# Side-chain swaps in a minibinder against a bacterial GIY-YIG nuclease family protein

## The starting interface

The starting design was a helical minibinder of 76 residues, modelled against a bacterial GIY-YIG nuclease family protein.

Target sequence: MPRKYSFYVYILANSTYTVFYTGVTNDLDKRIWQHKRKESKFTSKYNCDILLYYEHFTYIQNAIAREKQLKKWKREWKIQLIKTMNPEMIDLAKDWYKDAL

Starting binder sequence: ETPDEKRIKELQVLMRKEVKESFAENGKKLSKKETEEIFQFLFSRVEKETLGKGTSPEDKYVLFRQYLNDYVEAQQ

Co-folded model of the target and the binder:
Amino acid sequence: MPRKYSFYVYILANSTYTVFYTGVTNDLDKRIWQHKRKESKFTSKYNCDILLYYEHFTYIQNAIAREKQLKKWKREWKIQLIKTMNPEMIDLAKDWYKDAL
Amino acid sequence: ETPDEKRIKELQVLMRKEVKESFAENGKKLSKKETEEIFQFLFSRVEKETLGKGTSPEDKYVLFRQYLNDYVEAQQ
Repeated sequence: MPRKYSFYVYILANSTYTVFYTGVTNDLDKRIWQHKRKESKFTSKYNCDILLYYEHFTYIQNAIAREKQLKKWKREWKIQLIKTMNPEMIDLAKDWYKDAL
Repeated sequence: ETPDEKRIKELQVLMRKEVKESFAENGKKLSKKETEEIFQFLFSRVEKETLGKGTSPEDKYVLFRQYLNDYVEAQQ
């Protein structure tokens, strides 16, 4: 059987929604938890941990190309994209970890 | 040479390109030497983190991309 992969490109915001962060991962649940626990200690001034948007890919090069594209987008373009999945711009992960205490 | 060893070498070409591009997008043009030094630093961390875990080339590439993003962000 060929290997099957899952990759995600995602957009986070900080608590005041003034800074967006775009990233890529092979484990969305784990990566968002790392951001929320501040375990990603490479110095972000703004500690983005609110999950606004994500897309799934099966090919890494497509995921990385999308990540690069989204990093270049104007804020207004990112907001329009986010609203196609998340019109209320809420934390899509707000209930993911309530049982992980 | 195993298929995974061949694949990771192919991806390393892309990783070097991404180091140079990520810094250029943040206003810093790296020399070829600087690009290689940063690539080796980040990839050695990938190899250390994945040692003995049977990590696929694609999963190593994603981890590299995560480290690169964090590294470039730390420069700002």

Every structure and every effect on binding here came from computational prediction, and none was measured.

The binder's third helix lay across strands and helices of the target. Its Tyr61 and Val62 covered a largely nonpolar target patch including Phe7, Ile60 and Ile64, while its Arg65, Gln66, Asn69 and Asp70 made polar contacts farther along. Glutamates on the first helix paired with target Lys68 and Lys72, and a binder loop carrying Ser56 rested against target Arg3 and Tyr5.

## The first helix and the ends of the third

Design 1 carried E21R, replacing a first-helix glutamate that had formed a salt bridge with target Lys68. The predicted complex was about as tight as the starting one, and the swap was not kept. Arg21 put a positive charge near that lysine, and binder Glu25 lost its bridge to target Lys72. New packing of binder Phe41 and Leu42 against target Phe42 may have offset those changes.

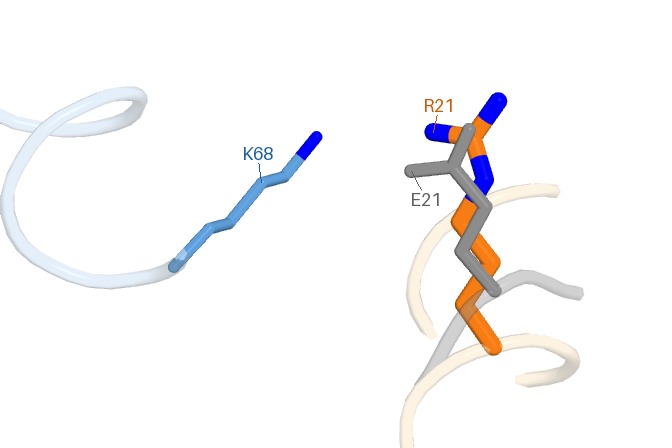
E21R beside target Lys68, with the old side chain in gray, the new one in orange and the target in blue. In every panel, a dashed line is a polar contact in that particular model; a bond that most other predictions lack is treated as absent in the text.

Design 2 carried E73D, shortening a third-helix glutamate that had no consistent partner on the target. The computed consequence was preserved binding, so the start remained the best design so far. Asp73 lay against target Phe42, but a small charged group probably gained little from an aromatic ring.

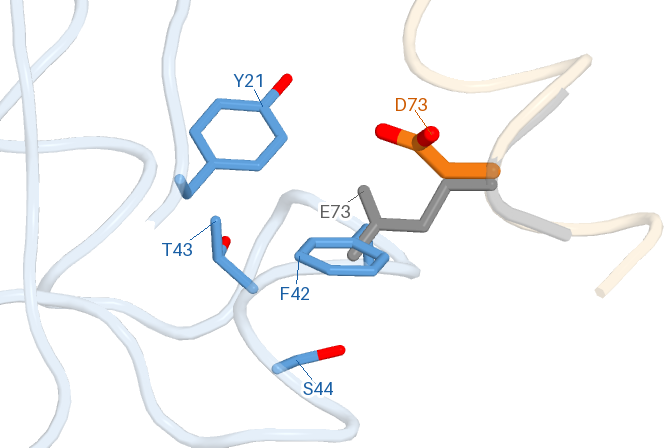
E73D with target Tyr21, Phe42, Thr43 and Ser44.

Design 3 put S56K in the loop before the third helix, where serine had touched target Arg3 and Tyr5. With this swap, the binder's predicted interaction roughly matched that of the start, and serine stayed. Lys56 kept only the contact with target Tyr5. Binder Asp4 also lost its salt bridge to target Arg3, and binder Glu58 its hydrogen bond to target Tyr5, which suggested that these outlying polar contacts contributed little.

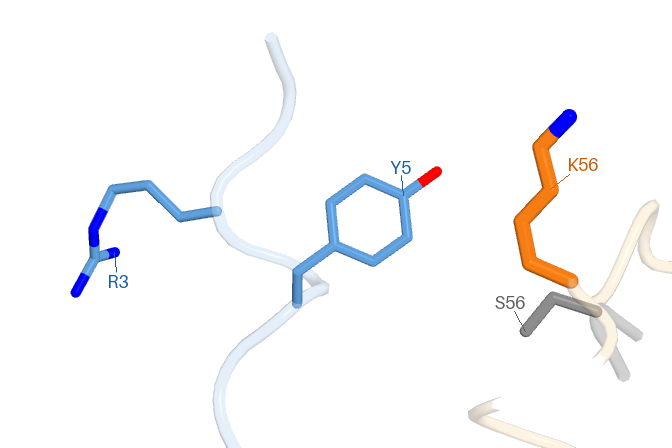
S56K with target Arg3 and Tyr5.

## The third-helix face and the target's lysines

Design 4 combined R65L and D70M on the third helix. Binder Arg65 had lain along target Val24, Ile64 and Lys68 and paired with Glu67, while binder Asp70 had a salt bridge to target Arg31 and a hydrogen bond to Ser40. The complex was predicted to be far looser than the starting one, and both swaps were dropped. The binder could not be placed reliably, so there were no new contacts to read. Removing charged partners for target Glu67 and Arg31 was a plausible cause, though this design could not separate the two swaps.

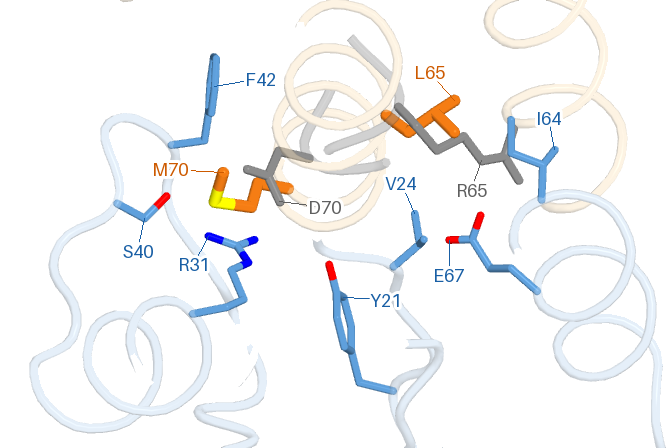
R65L and D70M among target Tyr21, Val24, Arg31, Ser40, Phe42, Ile64 and Glu67.

Design 5 carried E25K, at a first-helix glutamate that had paired with target Lys72. The predicted result was weakened binding, and the swap was set aside. Lys25 only grazed target Lys71. Since the same salt bridge had vanished in design 1 without a net cost, the likelier problem was a positive charge facing this lysine-rich stretch of the target.

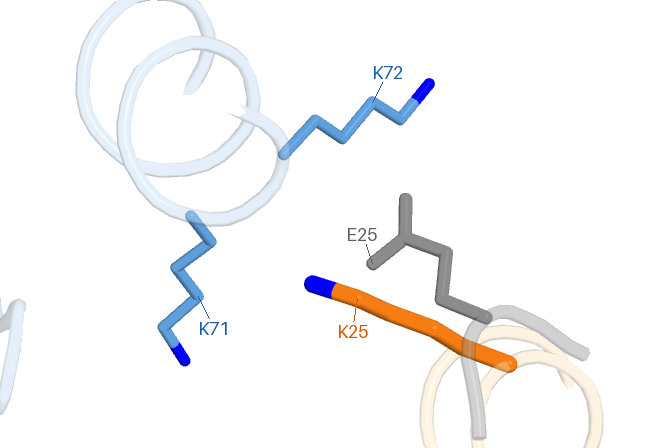
E25K with target Lys71 and Lys72.

Design 6 paired Y61R with D70W. Binder Tyr61 had covered target Ile60 and Ile64, and binder Asp70 had engaged target Arg31 and Ser40. Carrying both swaps, the binder formed a much weaker predicted interaction than the start, and neither was retained. No dependable binding arrangement emerged. A charged arginine may have suited the isoleucines poorly, or tryptophan may have crowded its site, but the two effects could not be told apart.

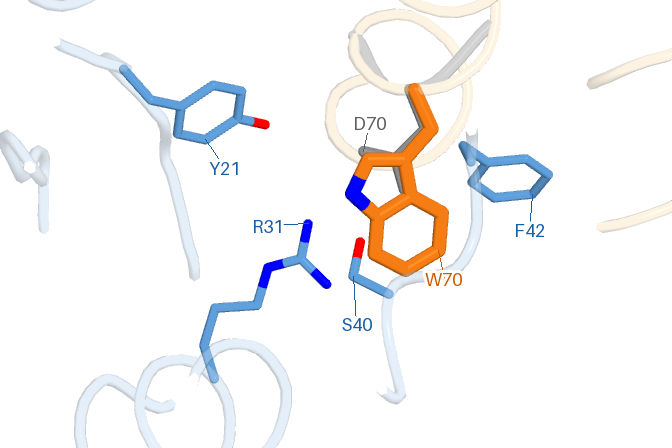
D70W, overlaid on the earlier design's pose, with target Tyr21, Arg31, Ser40 and Phe42.

Design 7 carried E21Q, exchanging the glutamate that had bridged to target Lys68 for a neutral amide of similar size. The modelled complex was likely no different in strength from the start, which stayed in place. Gln21 only brushed the lysine, while binder Phe41 and Leu42 met target Phe42 and binder Tyr67 met target Lys41. Together with E21R, this suggested that binder position 21 did not need a negative charge.

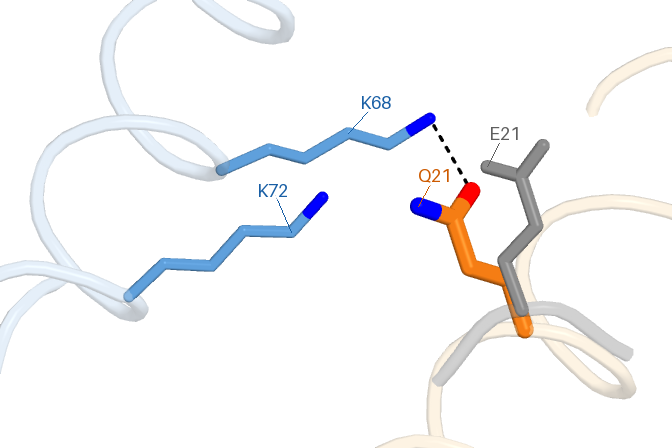
E21Q with target Lys68 and Lys72.

Design 8 carried D70V, putting a small nonpolar side chain where aspartate had bonded to target Arg31 and Ser40. The consequence in the prediction was essentially unchanged binding, and the swap was not taken forward. Val70 leaned on target Phe42, and binder Gln66 gained a hydrogen bond to the backbone of target Val24, perhaps compensating for the lost polar contacts. The acid thus appeared dispensable, which cast suspicion on R65L and Y61R in the earlier pairs, although methionine and tryptophan are bulkier than valine.

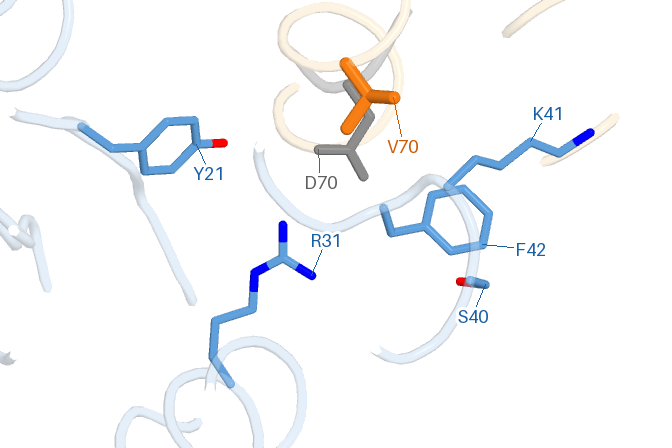
D70V with target Tyr21, Arg31, Ser40, Lys41 and Phe42.

Design 9 carried V62H, at a third-helix valine that had sat among target Phe7, Thr25, Asn26 and Ile60. With histidine there, the computed interaction was far weaker than that of the start, so valine stayed. The binder's position was too uncertain for contacts to be assigned. Most likely, a larger and more polar ring could not fit the space that valine had filled against the target's strands.

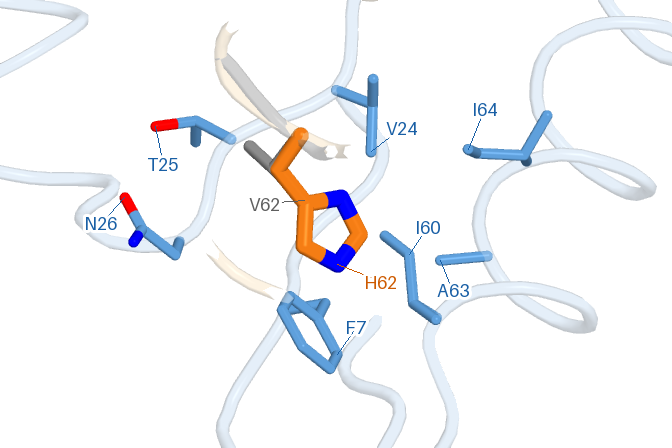
V62H, overlaid on the earlier design's pose, with target Phe7, Val24, Thr25, Asn26, Ile60, Ala63 and Ile64.

## The loop and the middle of the first helix

Design 10 carried S56F, at the loop serine beside target Arg3 and Tyr5. The complex was expected to be about as tight as the starting one, and the swap was not adopted. Phe56 touched the same residues as serine had. With lysine also tolerated, this position was probably open enough to accept very different side chains.

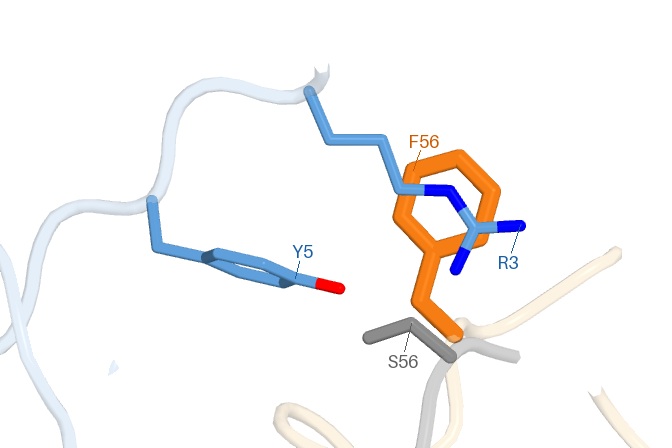
S56F with target Arg3 and Tyr5.

Design 11 carried E18W, where a first-helix glutamate had lain against target Lys68 and formed a salt bridge with it. The modelled consequence was preserved binding, leaving the start as the best design so far. Trp18 settled on target Ile64, while binder Tyr61 lost its contact with that residue. One aromatic side chain seemed to have taken over from another for no net gain.

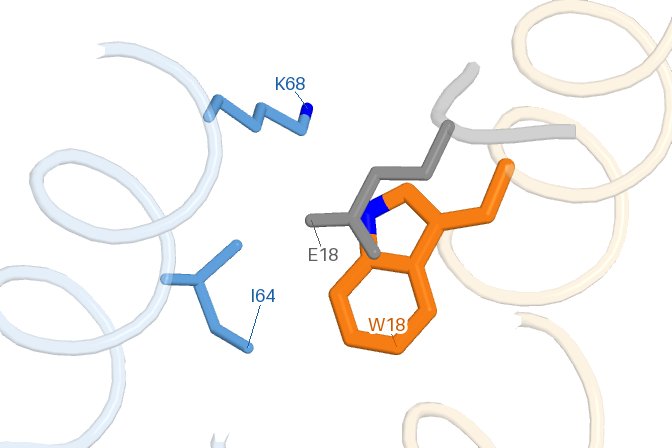
E18W with target Ile64 and Lys68.

Design 12 carried E18D, shortening the same partner of target Lys68 by one carbon. With this swap, the binder formed a stronger predicted interaction than the start and became the best design so far. Asp18 kept the salt bridge but no longer packed along the lysine. Elsewhere, binder Gln66 gained a hydrogen bond to the backbone of target Val24, and binder Tyr71 and Ala74 reached target Phe42. The shorter acid may have let the third helix seat better while preserving the charge pair.

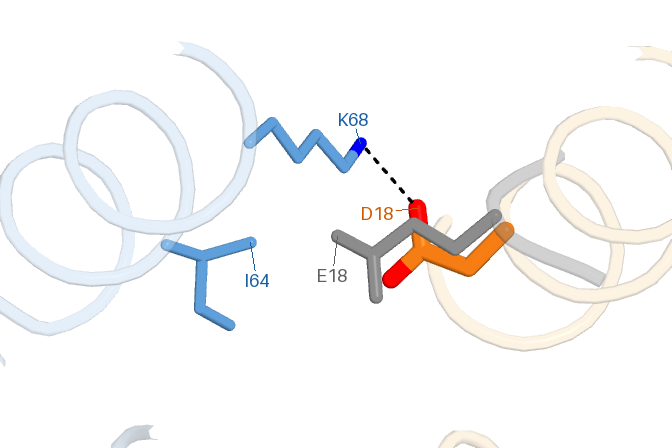
E18D with target Ile64 and Lys68.

## Around target Arg31, the Phe42 loop and Lys72

Design 13 added D70E to the E18D binder, in which Asp70 had rested against target Phe42. The complex was predicted to be tighter than with the best design so far, and D70E was carried forward. Glu70 lay against target Lys41, and binder Glu73 picked up target Phe42 as binder Tyr71 let go of it. The longer acid may have reached this target loop more comfortably, but other contacts were lost too, and the pattern did not clearly explain the gain.

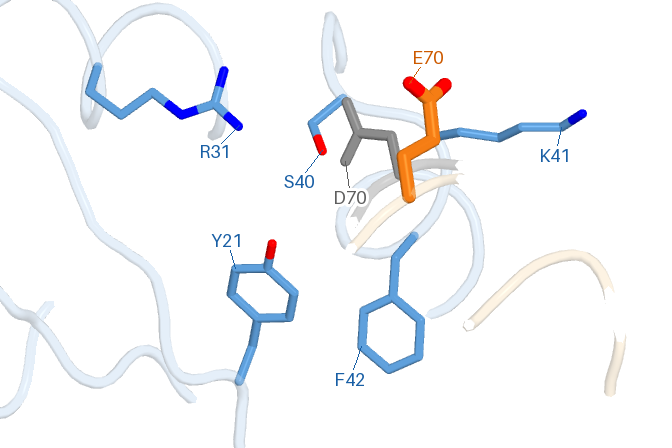
D70E with target Tyr21, Arg31, Ser40, Lys41 and Phe42.

Design 14 added Q66G, at a third-helix glutamine that had hydrogen-bonded to the backbone of target Val24 and lain against Arg31. The computed consequence was greatly weakened binding, and glutamine stayed. Gly66 made no lasting contact with the target, and new bonds from binder Glu70 to target Arg31 and Ser40 did not make up the difference. The swap probably removed a polar anchor, and glycine's flexibility may also have destabilized the helix.

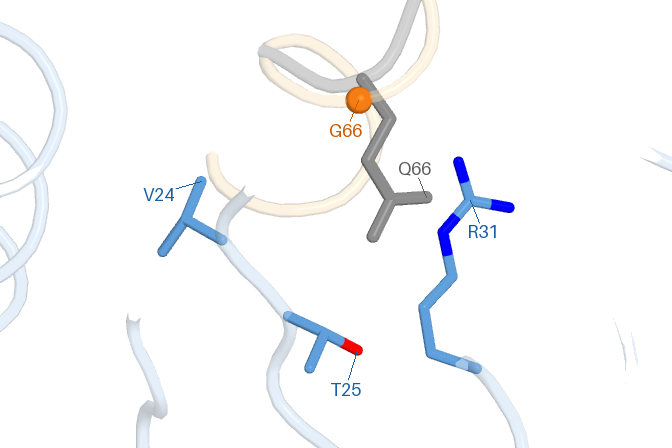
Q66G with target Val24, Thr25 and Arg31.

Design 15 added E25D and R45E. Binder Glu25 had packed and paired with target Lys72, whereas Arg45, on the binder's second helix, had no regular target contact. Carrying both, the binder formed a stronger predicted interaction than the best design so far, and the swaps joined E18D and D70E. Asp25 scarcely reached target Lys72, but Glu45 lay against target Lys41 and formed a salt bridge with it, and binder Phe41 and Leu42 closed onto target Phe42. Reversing the charge plausibly drew the second helix toward this loop, although neither swap was tried alone.

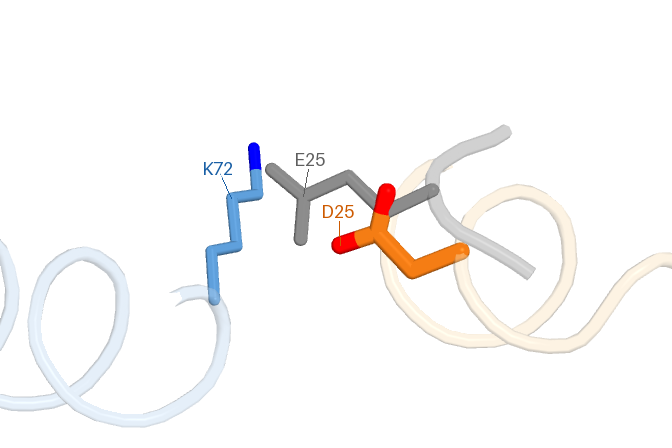
E25D with target Lys72.

Design 16 carried E45I, replacing the glutamate that now paired with target Lys41. The predicted complex was about as tight as with the best design so far, so glutamate was retained. Ile45 made only glancing contact with target Lys41 and Phe42, while binder Glu49, one helical turn along, took up the salt bridge. That lysine could apparently be served from either position, and the absence of arginine at binder position 45 may have mattered as much as the presence of an acid.

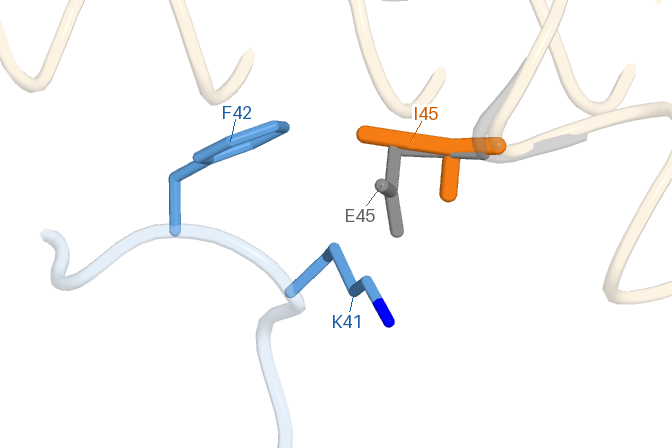
E45I with target Lys41 and Phe42.

Design 17 combined Y61G and E70F. Binder Tyr61 had covered target Ile60 and Ile64, while binder Glu70 had by now formed a salt bridge with target Arg31 and hydrogen bonds to the target backbone at Lys41 and Phe42. The predicted consequence was much weaker binding, and neither swap was kept. The prediction gave no trustworthy placement of the binder. Glycine would have uncovered the isoleucines, and phenylalanine could not have made glutamate's polar bonds, so either or both may have been responsible.

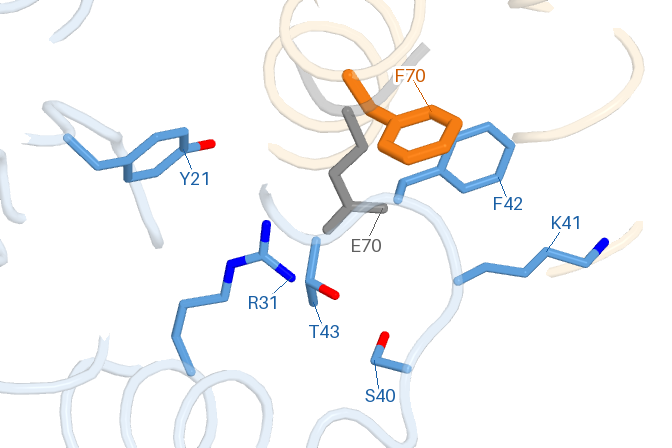
E70F with target Tyr21, Arg31, Ser40, Lys41, Phe42 and Thr43.

## The whole interface

The best design overall was design 15, carrying E18D, E25D, R45E and D70E. Its predicted binding was far better than that of the start, and its interface was modelled with confidence.

Final binder sequence: ETPDEKRIKELQVLMRKDVKESFADNGKKLSKKETEEIFQFLFSEVEKETLGKGTSPEDKYVLFRQYLNEYVEAQQ

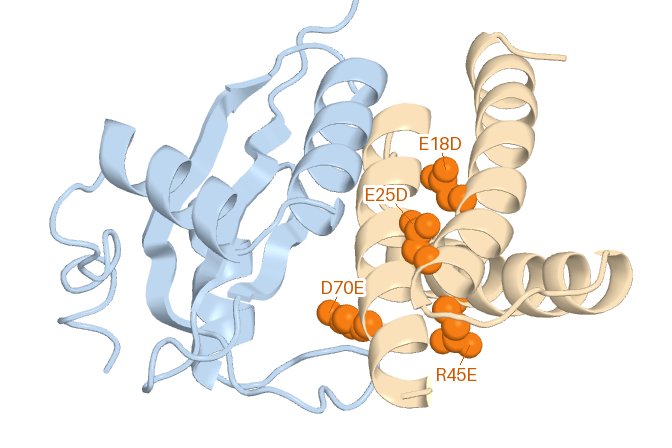
The whole final complex, with the target in pale blue, the binder in pale orange and the side chains that differ from the start as orange spheres.

The predictions favored an interface built on the binder's third helix, with a compact nonpolar Val62 against target Phe7 and Thr25, and Gln66 hydrogen-bonding to the target strand at Val24 and Thr25. They also supported keeping the binder's aromatic Tyr61 over target Ile60 and Ile64, and its positive Arg65 beside target Glu67, though that evidence came only from paired swaps.

Around this core, the target's basic residues favored acids of suitable length: aspartate at binder position 18 for target Lys68, and glutamate at 70 for target Arg31 and the nearby loop. Binder Asp25 and Glu45 were favored as a pair, with isoleucine serving about equally at 45. Binder positions 21, 56 and 73 tolerated the swaps tried. The predictions argued against a bulky polar ring at binder position 62, glycine at 66, lysine at 25, and replacing Tyr61 or Arg65 while putting a large nonpolar side chain at 70.